Researcher: The target is a YCII-related domain-containing protein from Chlorellaceae, possibly a single domain of it: MQASAASGNTYHVLQYKFVPDMETKRAPVRQAHLDYLKNLADEKKLAMGGALVEPLDSSLLIFRNISKEEVEKIAVEDPYTKGDLVAEWTVRRYMRVVGDAE

The starting design is a 74-residue minibinder: SKEKYSDEGVQDVIDQIVKKSKKIVELKAELKEAEAKGDKAKAKVKELKAAIAFNENLFVLYKSLLIRMEKANA

A model of the two together, with the target as the first chain:
């Protein structure tokens, strides 16, 4: 049985580009953002989420089994976006070839 | 109708466009005032230009998204 091919999961990648000095600027809203992501993970929508560090300048969030449109709404409503901490974001369909991200 | 984006989602994007538009107007007025002060406001001018660029980039992003939302919902 081909587990990854048989799963039928769809994925989308949300990428954020952060503002300069993100580590300092995010302090007032960081917990709200983490709670937001935790709820999405609990709902099984967010498969993996994290930030690129050294420097802290971007984020990569992998969603499963939700539409591009829903991921775009997630980006717009994110506490980081509402707090003007995100200079740019993009959403692209992602094909999982390997790795366990269920 | 078969909408891909909810009315709430579309309104959220419209609200962001309006917010960025208003902010750009405010920042451009502040920039004009700071530029009139010459060299003693040089750091402020640089800060304001960066803030304008930030808001203009997001304005373009949200306008592009709204266009896609409208096409998807048509």
């Amino acid at each position: 049985m081909q587990a990854s091919a048989a799963s039928g999961n769809t994925y989308h990648v949300l990428q954020y580009k952060f503002v300069p000095d993100m580590e300092t600027k995010r302090a007032p809203v960081r917990q709200a953002h983490l709670d937001y992501l935790k709820n999405l993970a609990d709902e099984k929508k967010l498969a993996m989420g994290g930030a690129l560090v050294e420097p802290l300048d971007s984020s990569l969030l992998i969603f499963r089994n939700i539409s591009k449109e829903e991921v775009e709404k997630i980006a717009v409503e994110d506490p980081y976006t509402k707090g003007d901490l995100v200079a740019e974001w993009t959403v692209r369909r992602y094909m999982r070839v390997v790795g366990d991200a269920e | 109708s078969k909408e891909k984006y909810s009315d709430e989602g579309v309104q959220d994007v419209i609200d962001q466009i309006v917010k960025k538009s208003k902010k750009i107007v405010e920042l451009k007025a502040e920039l004009k005032e700071a530029e009139a002060k010459g060299d003693k406001a040089k750091a402020k001018v640089k800060e304001l230009k960066a803030a304008i660029a930030f808001n203009e980039n997001l304005f373009v992003l949200y306008k592009s998204l709204l266009i896609r939302m409208e096409k998807a919902n048509a």

Where do they meet?

Modeller: The binder's opening loop and helix 1 run along target helix residues E69, E72, K73, V76 and E77 and reach loop residue D84. Helix 2 lies against the target strand A87, E88 and W89. All structures and binding outcomes here are a model's predictions, not measurements.

Researcher: What does L61Q do in the binder's helix 2?

Modeller: It performs about the same as the start in silico and is not kept. Leucine rests against target E88 and W89; glutamine still touches W89 and hydrogen-bonds to its backbone, perhaps offsetting the lost E88 contact.

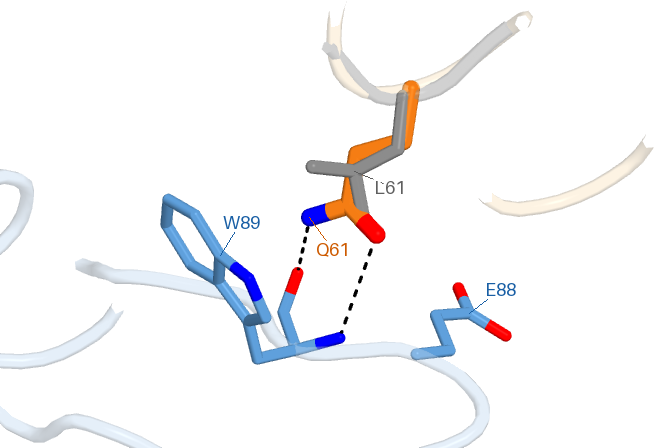
L61Q beside target E88 and W89, with the old side chain gray, the new one orange and target residues blue. Each close-up shows one of several predicted models, with close polar atoms joined by dashes; the text counts only contacts that most of the models share.

Researcher: And L58W/L65N/R68A?

Modeller: This mutant underperforms the start in silico. Originally, binder L58 grazes target V86, A87 and E88, L65 covers target W89, and R68 forms a salt bridge with target E72. No reliable pose emerges, so crowding, lost packing and lost charge pairing all remain possible causes.

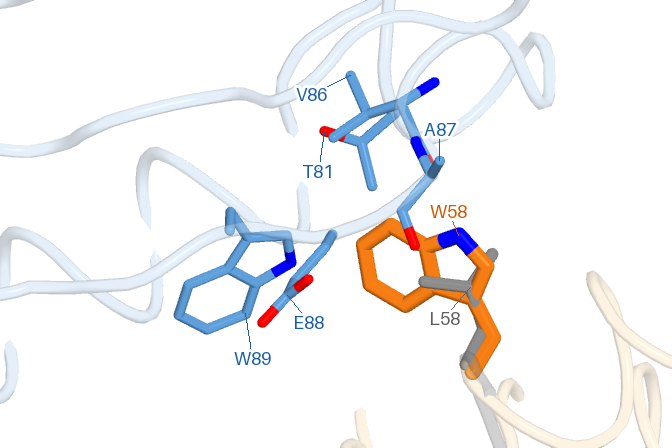
L58W overlaid on the earlier pose, near target V86, A87 and E88.

Researcher: What about N57Y?

Modeller: In silico, it underperforms the start. Binder N57 hydrogen-bonds to the backbone of target A87. The mutant's placement is uncertain, but a bulky tyrosine probably cannot reproduce the small amide's bond to the strand.

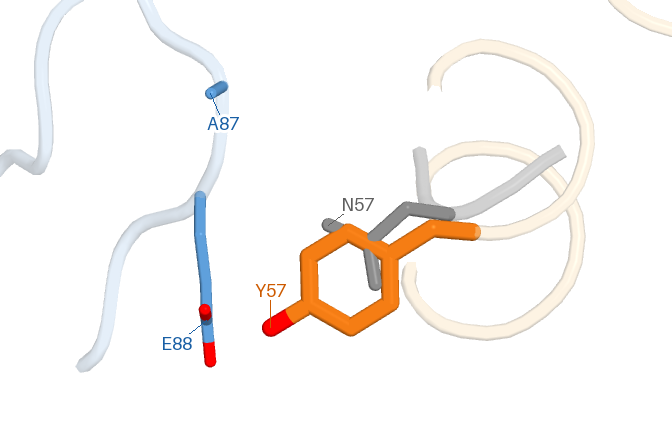
N57Y overlaid on the earlier pose, beside target A87 and E88.

Researcher: How does Y62F fare?

Modeller: It underperforms the start in silico. Binder Y62 leans on target W89, whereas the mutant cannot be placed with confidence. Only the hydroxyl is removed, suggesting that it matters, though the starting contacts do not show why.

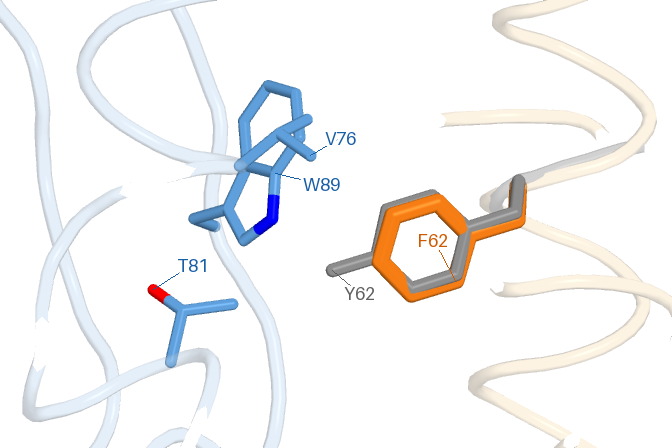
Y62F on the earlier pose, with target V76, T81 and W89.

Researcher: And L58F?

Modeller: The start outperforms it in silico. Binder L58 only skims target V86, A87 and E88, and phenylalanine yields no dependable pose. Light contact need not mean there is room for a rigid ring.

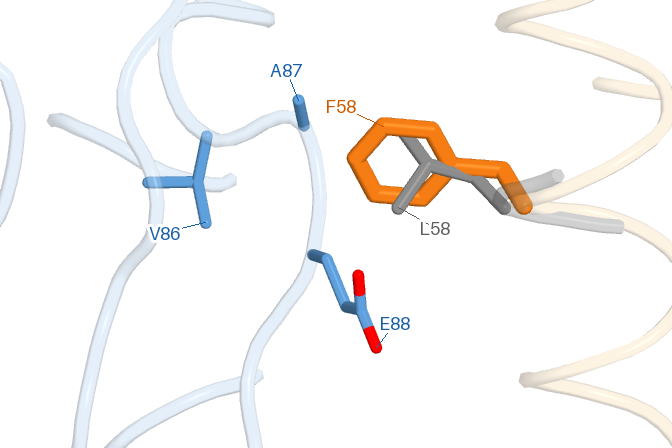
L58F on the earlier pose, with target V86, A87 and E88.

Researcher: What happens with F54I?

Modeller: It outperforms the start in silico and becomes the best design so far. In helix 2, phenylalanine touches target V19, D84, V86 and A87. Isoleucine keeps only A87, while binder Y62 gains a hydrogen bond to target W89. The smaller side chain may let the helix settle better against the strand.

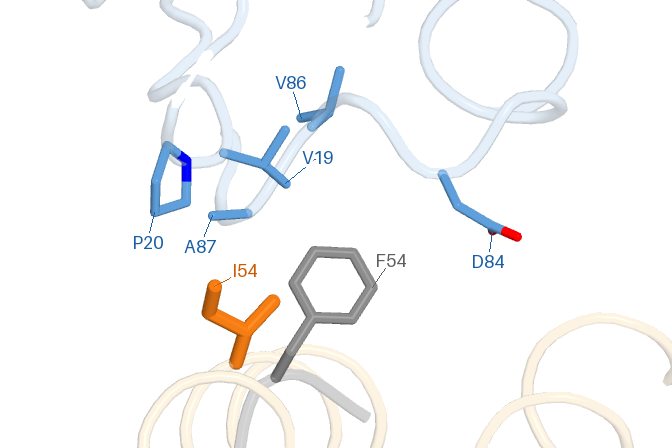
F54I among target V19, P20, D84, V86 and A87.

Researcher: With I54 in place, what does D12L do?

Modeller: It underperforms the best design so far by a wide margin in silico. D12, in binder helix 1, sits near the similarly negative target E77, so removing its charge looks helpful. Yet the mutant has no reliable pose, and the contacts do not explain the loss.

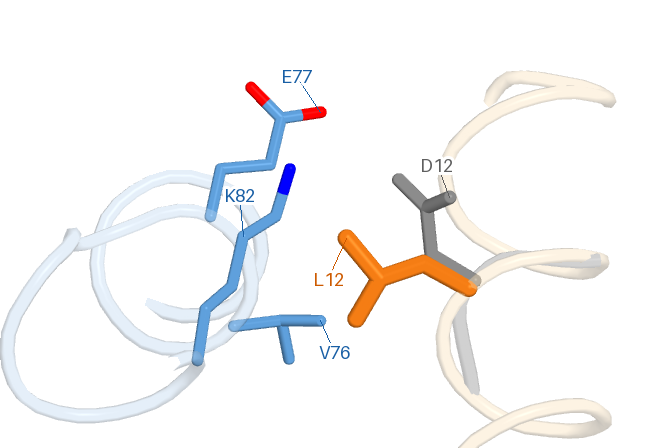
D12L overlaid on the earlier pose, near target V76, E77 and K82.

Researcher: And S6W/Q16Y/I54L?

Modeller: This mutant greatly underperforms in silico. Beforehand, binder S6 brushes target K73, Q16 brushes target T81 and K82, and I54 rests on target A87. The new arrangement is uncertain; the added aromatic bulk or the altered branching at 54 could be responsible.

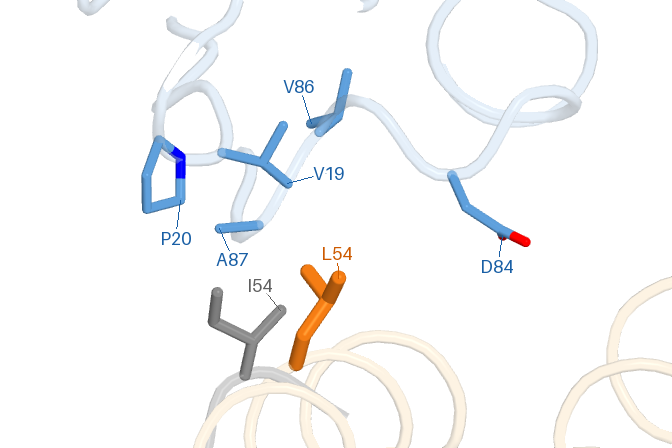
I54L near target V19, D84, V86 and A87.

Researcher: What does L58A give?

Modeller: The best design so far strongly outperforms it in silico. With I54 present, binder L58 sits against target A87. Alanine gives no trustworthy pose and is probably too short to supply that packing.

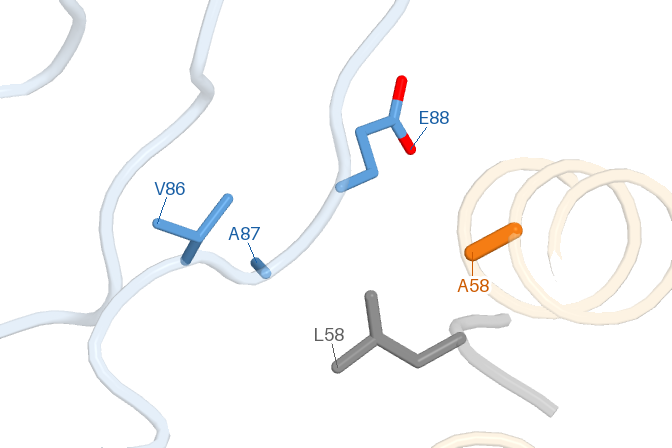
L58A beside target V86, A87 and E88.

Researcher: How about K20N/L58M/R68Y?

Modeller: In silico it underperforms heavily. It removes the positive charges that pair binder K20 with target D84 and binder R68 with target E72, and alters the side chain on target A87. Losing those salt bridges is a plausible cause, but no dependable pose confirms it.

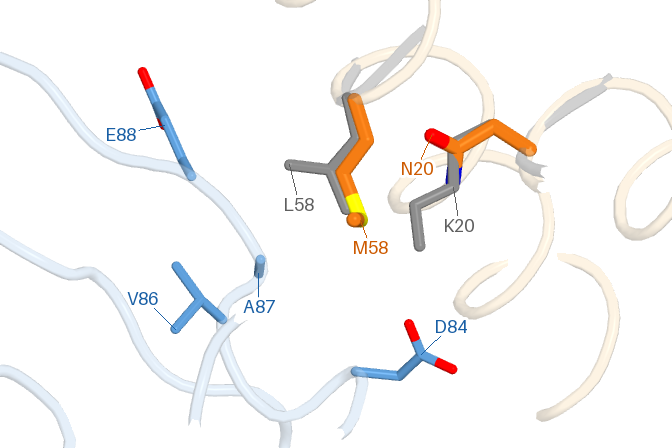
L58M and K20N on the earlier pose, with target D84, V86, A87 and E88.

Researcher: And K19N/L61Q/Y62N?

Modeller: It also greatly underperforms in silico. Binder K19 pairs with target D84 and hydrogen-bonds to the target's K82 backbone. Binder L61 and Y62 cover target W89, with Y62 also hydrogen-bonding to it. The mutant's position is unresolved, but neutral amides may weaken both patches at once.

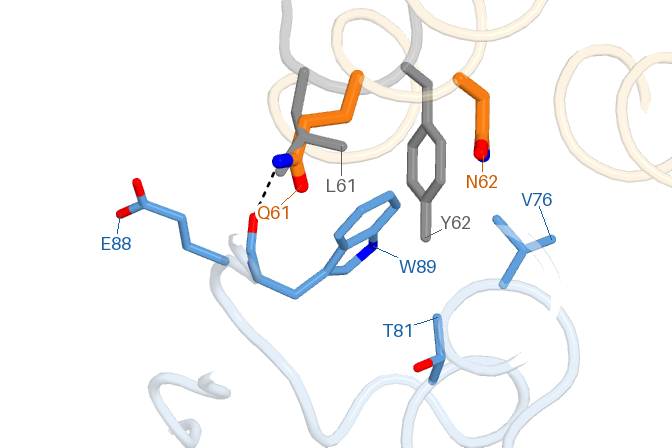
L61Q and Y62N near target V76, T81, E88 and W89.

Researcher: What does L65I do?

Modeller: It underperforms the best design so far in silico. Either side chain touches target W89, but the hydrogen bonds from binder Y5 to target E72 and binder Y62 to W89 disappear, and Y62 now meets target V76. Branching close to the backbone may shift how the helix sits.

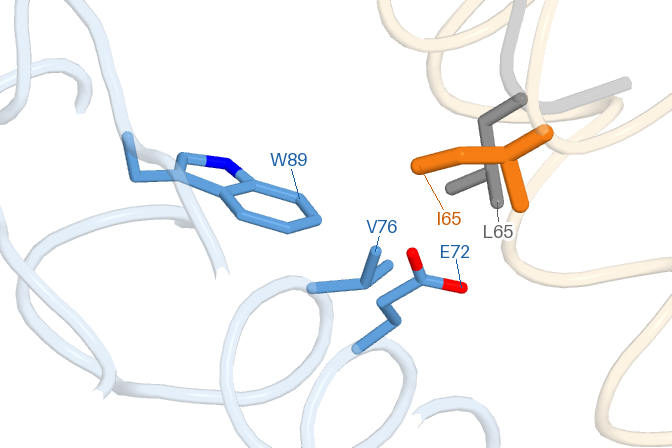
L65I with target E72, V76 and W89.

Researcher: And L58M alone?

Modeller: It is about level in silico, so leucine stays. Methionine keeps the contact with target A87. Binder I54 gains target V19, while binder Y62 trades its W89 contacts for target V76. A flexible chain of similar size seems tolerated, which points to K20N, R68Y or the combination as the problem in K20N/L58M/R68Y.

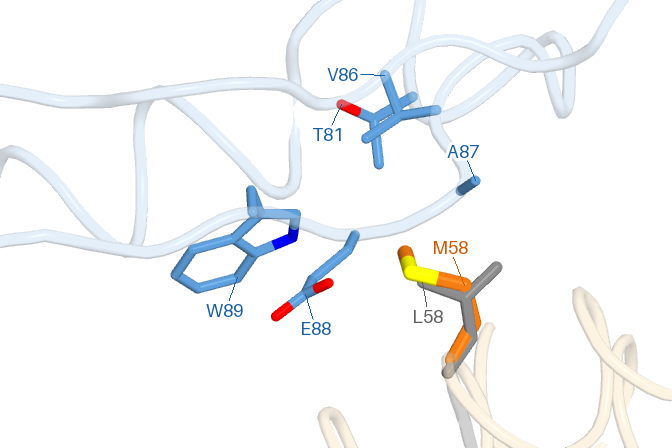
L58M beside target V86, A87, E88 and W89.

Researcher: What about G9F in helix 1?

Modeller: This mutant outperforms the F54I design in silico, and F9 is carried forward. Glycine makes no consistent contact, whereas the ring lies across target E72, K73 and V76. It probably fills a gap over the valine and the nonpolar stems of the charged residues, outweighing the packing that binder Y62 loses on target W89.

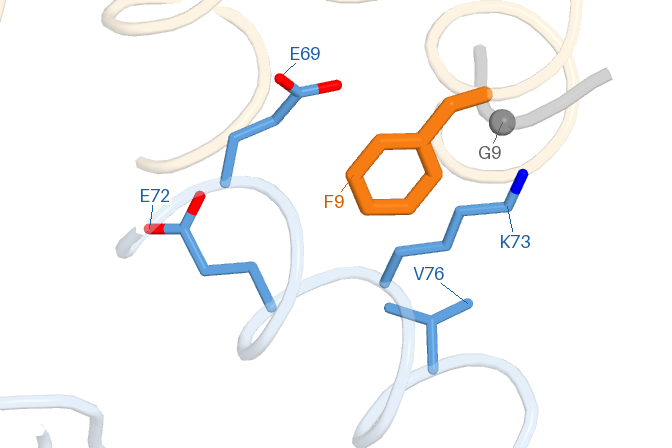
G9F with target E69, E72, K73 and V76.

Researcher: How does D12L fare on this background?

Modeller: Here it outperforms the best design so far in silico and is kept. Leucine rests against target E77, replacing a close approach of like charges. The same substitution is very costly with glycine at 9, so F9, about one helical turn away, may hold the helix where leucine can pack usefully.

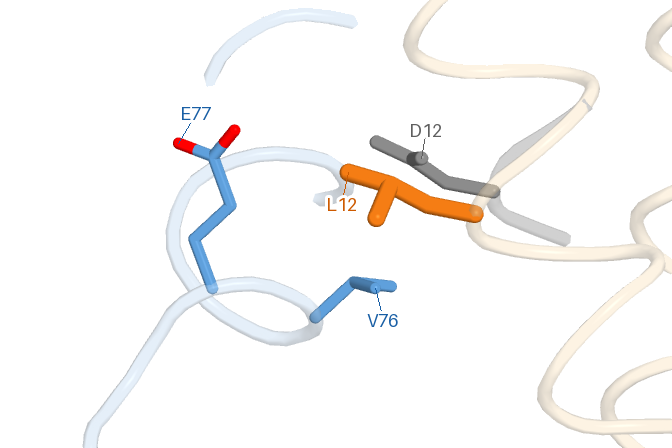
D12L beside target V76 and E77.

Researcher: And K19R/A51E/L61F?

Modeller: Together they outperform in silico, giving a new best design so far. Binder R19 preserves the salt bridge to target D84, and position 51 has no stable contact before or after. Binder F61 touches target W89 but gives up E88. Ring against ring packing may help, though no substitution can be credited alone.

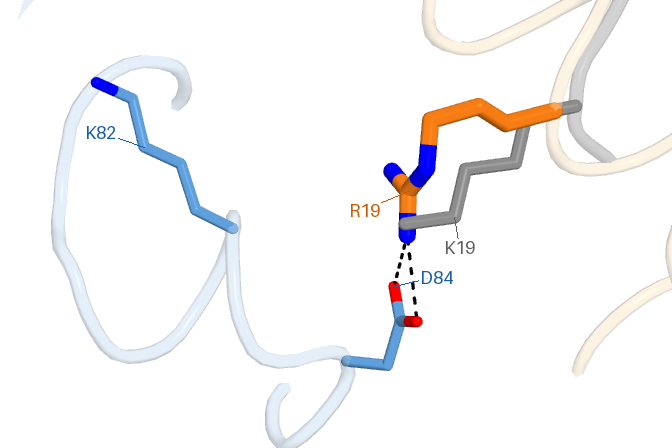
K19R near target K82 and D84.

Researcher: What happens with D7E/V25I/K63L?

Modeller: It underperforms sharply in silico. None of these helical binder positions consistently touches the target beforehand, and the mutant has no reliable placement. The contacts offer no explanation; an effect on the binder's own fold is possible.

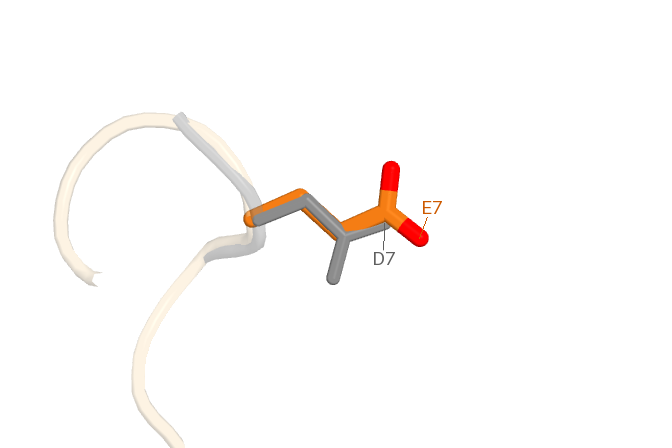
D7E overlaid on the earlier pose, with no target residue close enough to draw.

Researcher: And Y62Q?

Modeller: The best design so far outperforms it by a large margin in silico. In that design, binder Y62 both lies against target W89 and hydrogen-bonds to it; glutamine makes no lasting contact. Binder I54 also loses target A87. New contacts from binder Y5, Q16 and L58 to target E72, V76 and D84, respectively, suggest a shifted interface that fails to compensate.

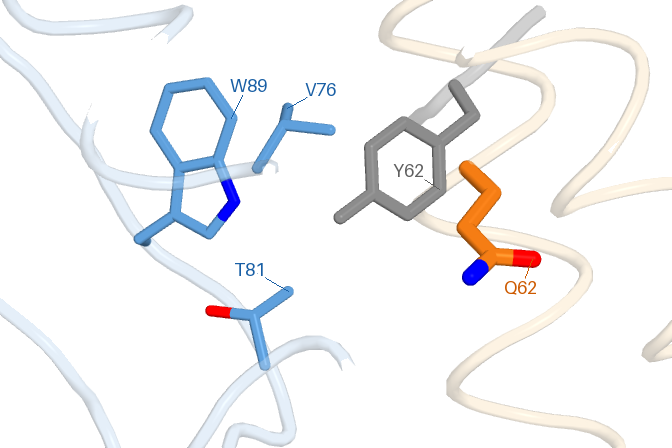
Y62Q with target V76, T81 and W89.

Researcher: Which design is best overall?

Modeller: The one carrying G9F/D12L/K19R/A51E/F54I/L61F, which far outperforms the start in silico and has a confidently predicted interface: SKEKYSDEFVQLVIDQIVRKSKKIVELKAELKEAEAKGDKAKAKVKELKAEIAINENLFVFYKSLLIRMEKANA

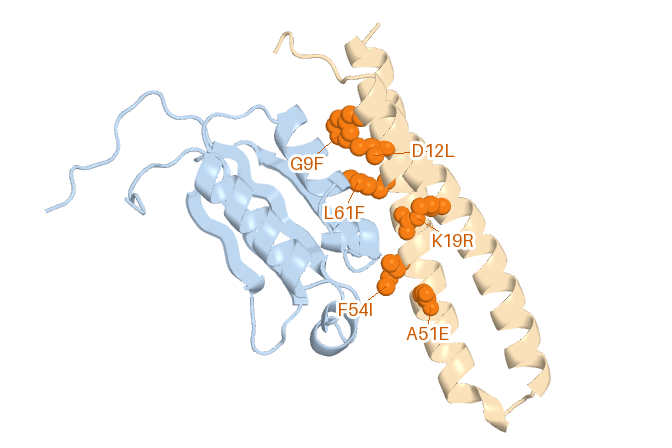
The final complex, with the target pale blue, the binder pale orange and side chains that differ from the start as orange spheres.

Researcher: What does this target want from a binder?

Modeller: Along the target helix, the predictions favor nonpolar cover: phenylalanine at binder position 9 over target E72, K73 and V76, and leucine at 12 against target E77, provided F9 is present. At target A87, they favor medium-sized nonpolar side chains, isoleucine at 54 and leucine or methionine at 58, with asparagine preferred to tyrosine at 57. Around target W89, they favor binder Y62 and L65, while position 61 accepts leucine, glutamine or phenylalanine.

The favored design also keeps positive residues at binder positions 19 and 20 facing target D84, with binder R68 and Y5 engaging target E72, although these are not tested singly. The predictions argue against rings or alanine at 58, isoleucine at 65, and replacing the tyrosine at 62, where both ring and hydroxyl appear to matter.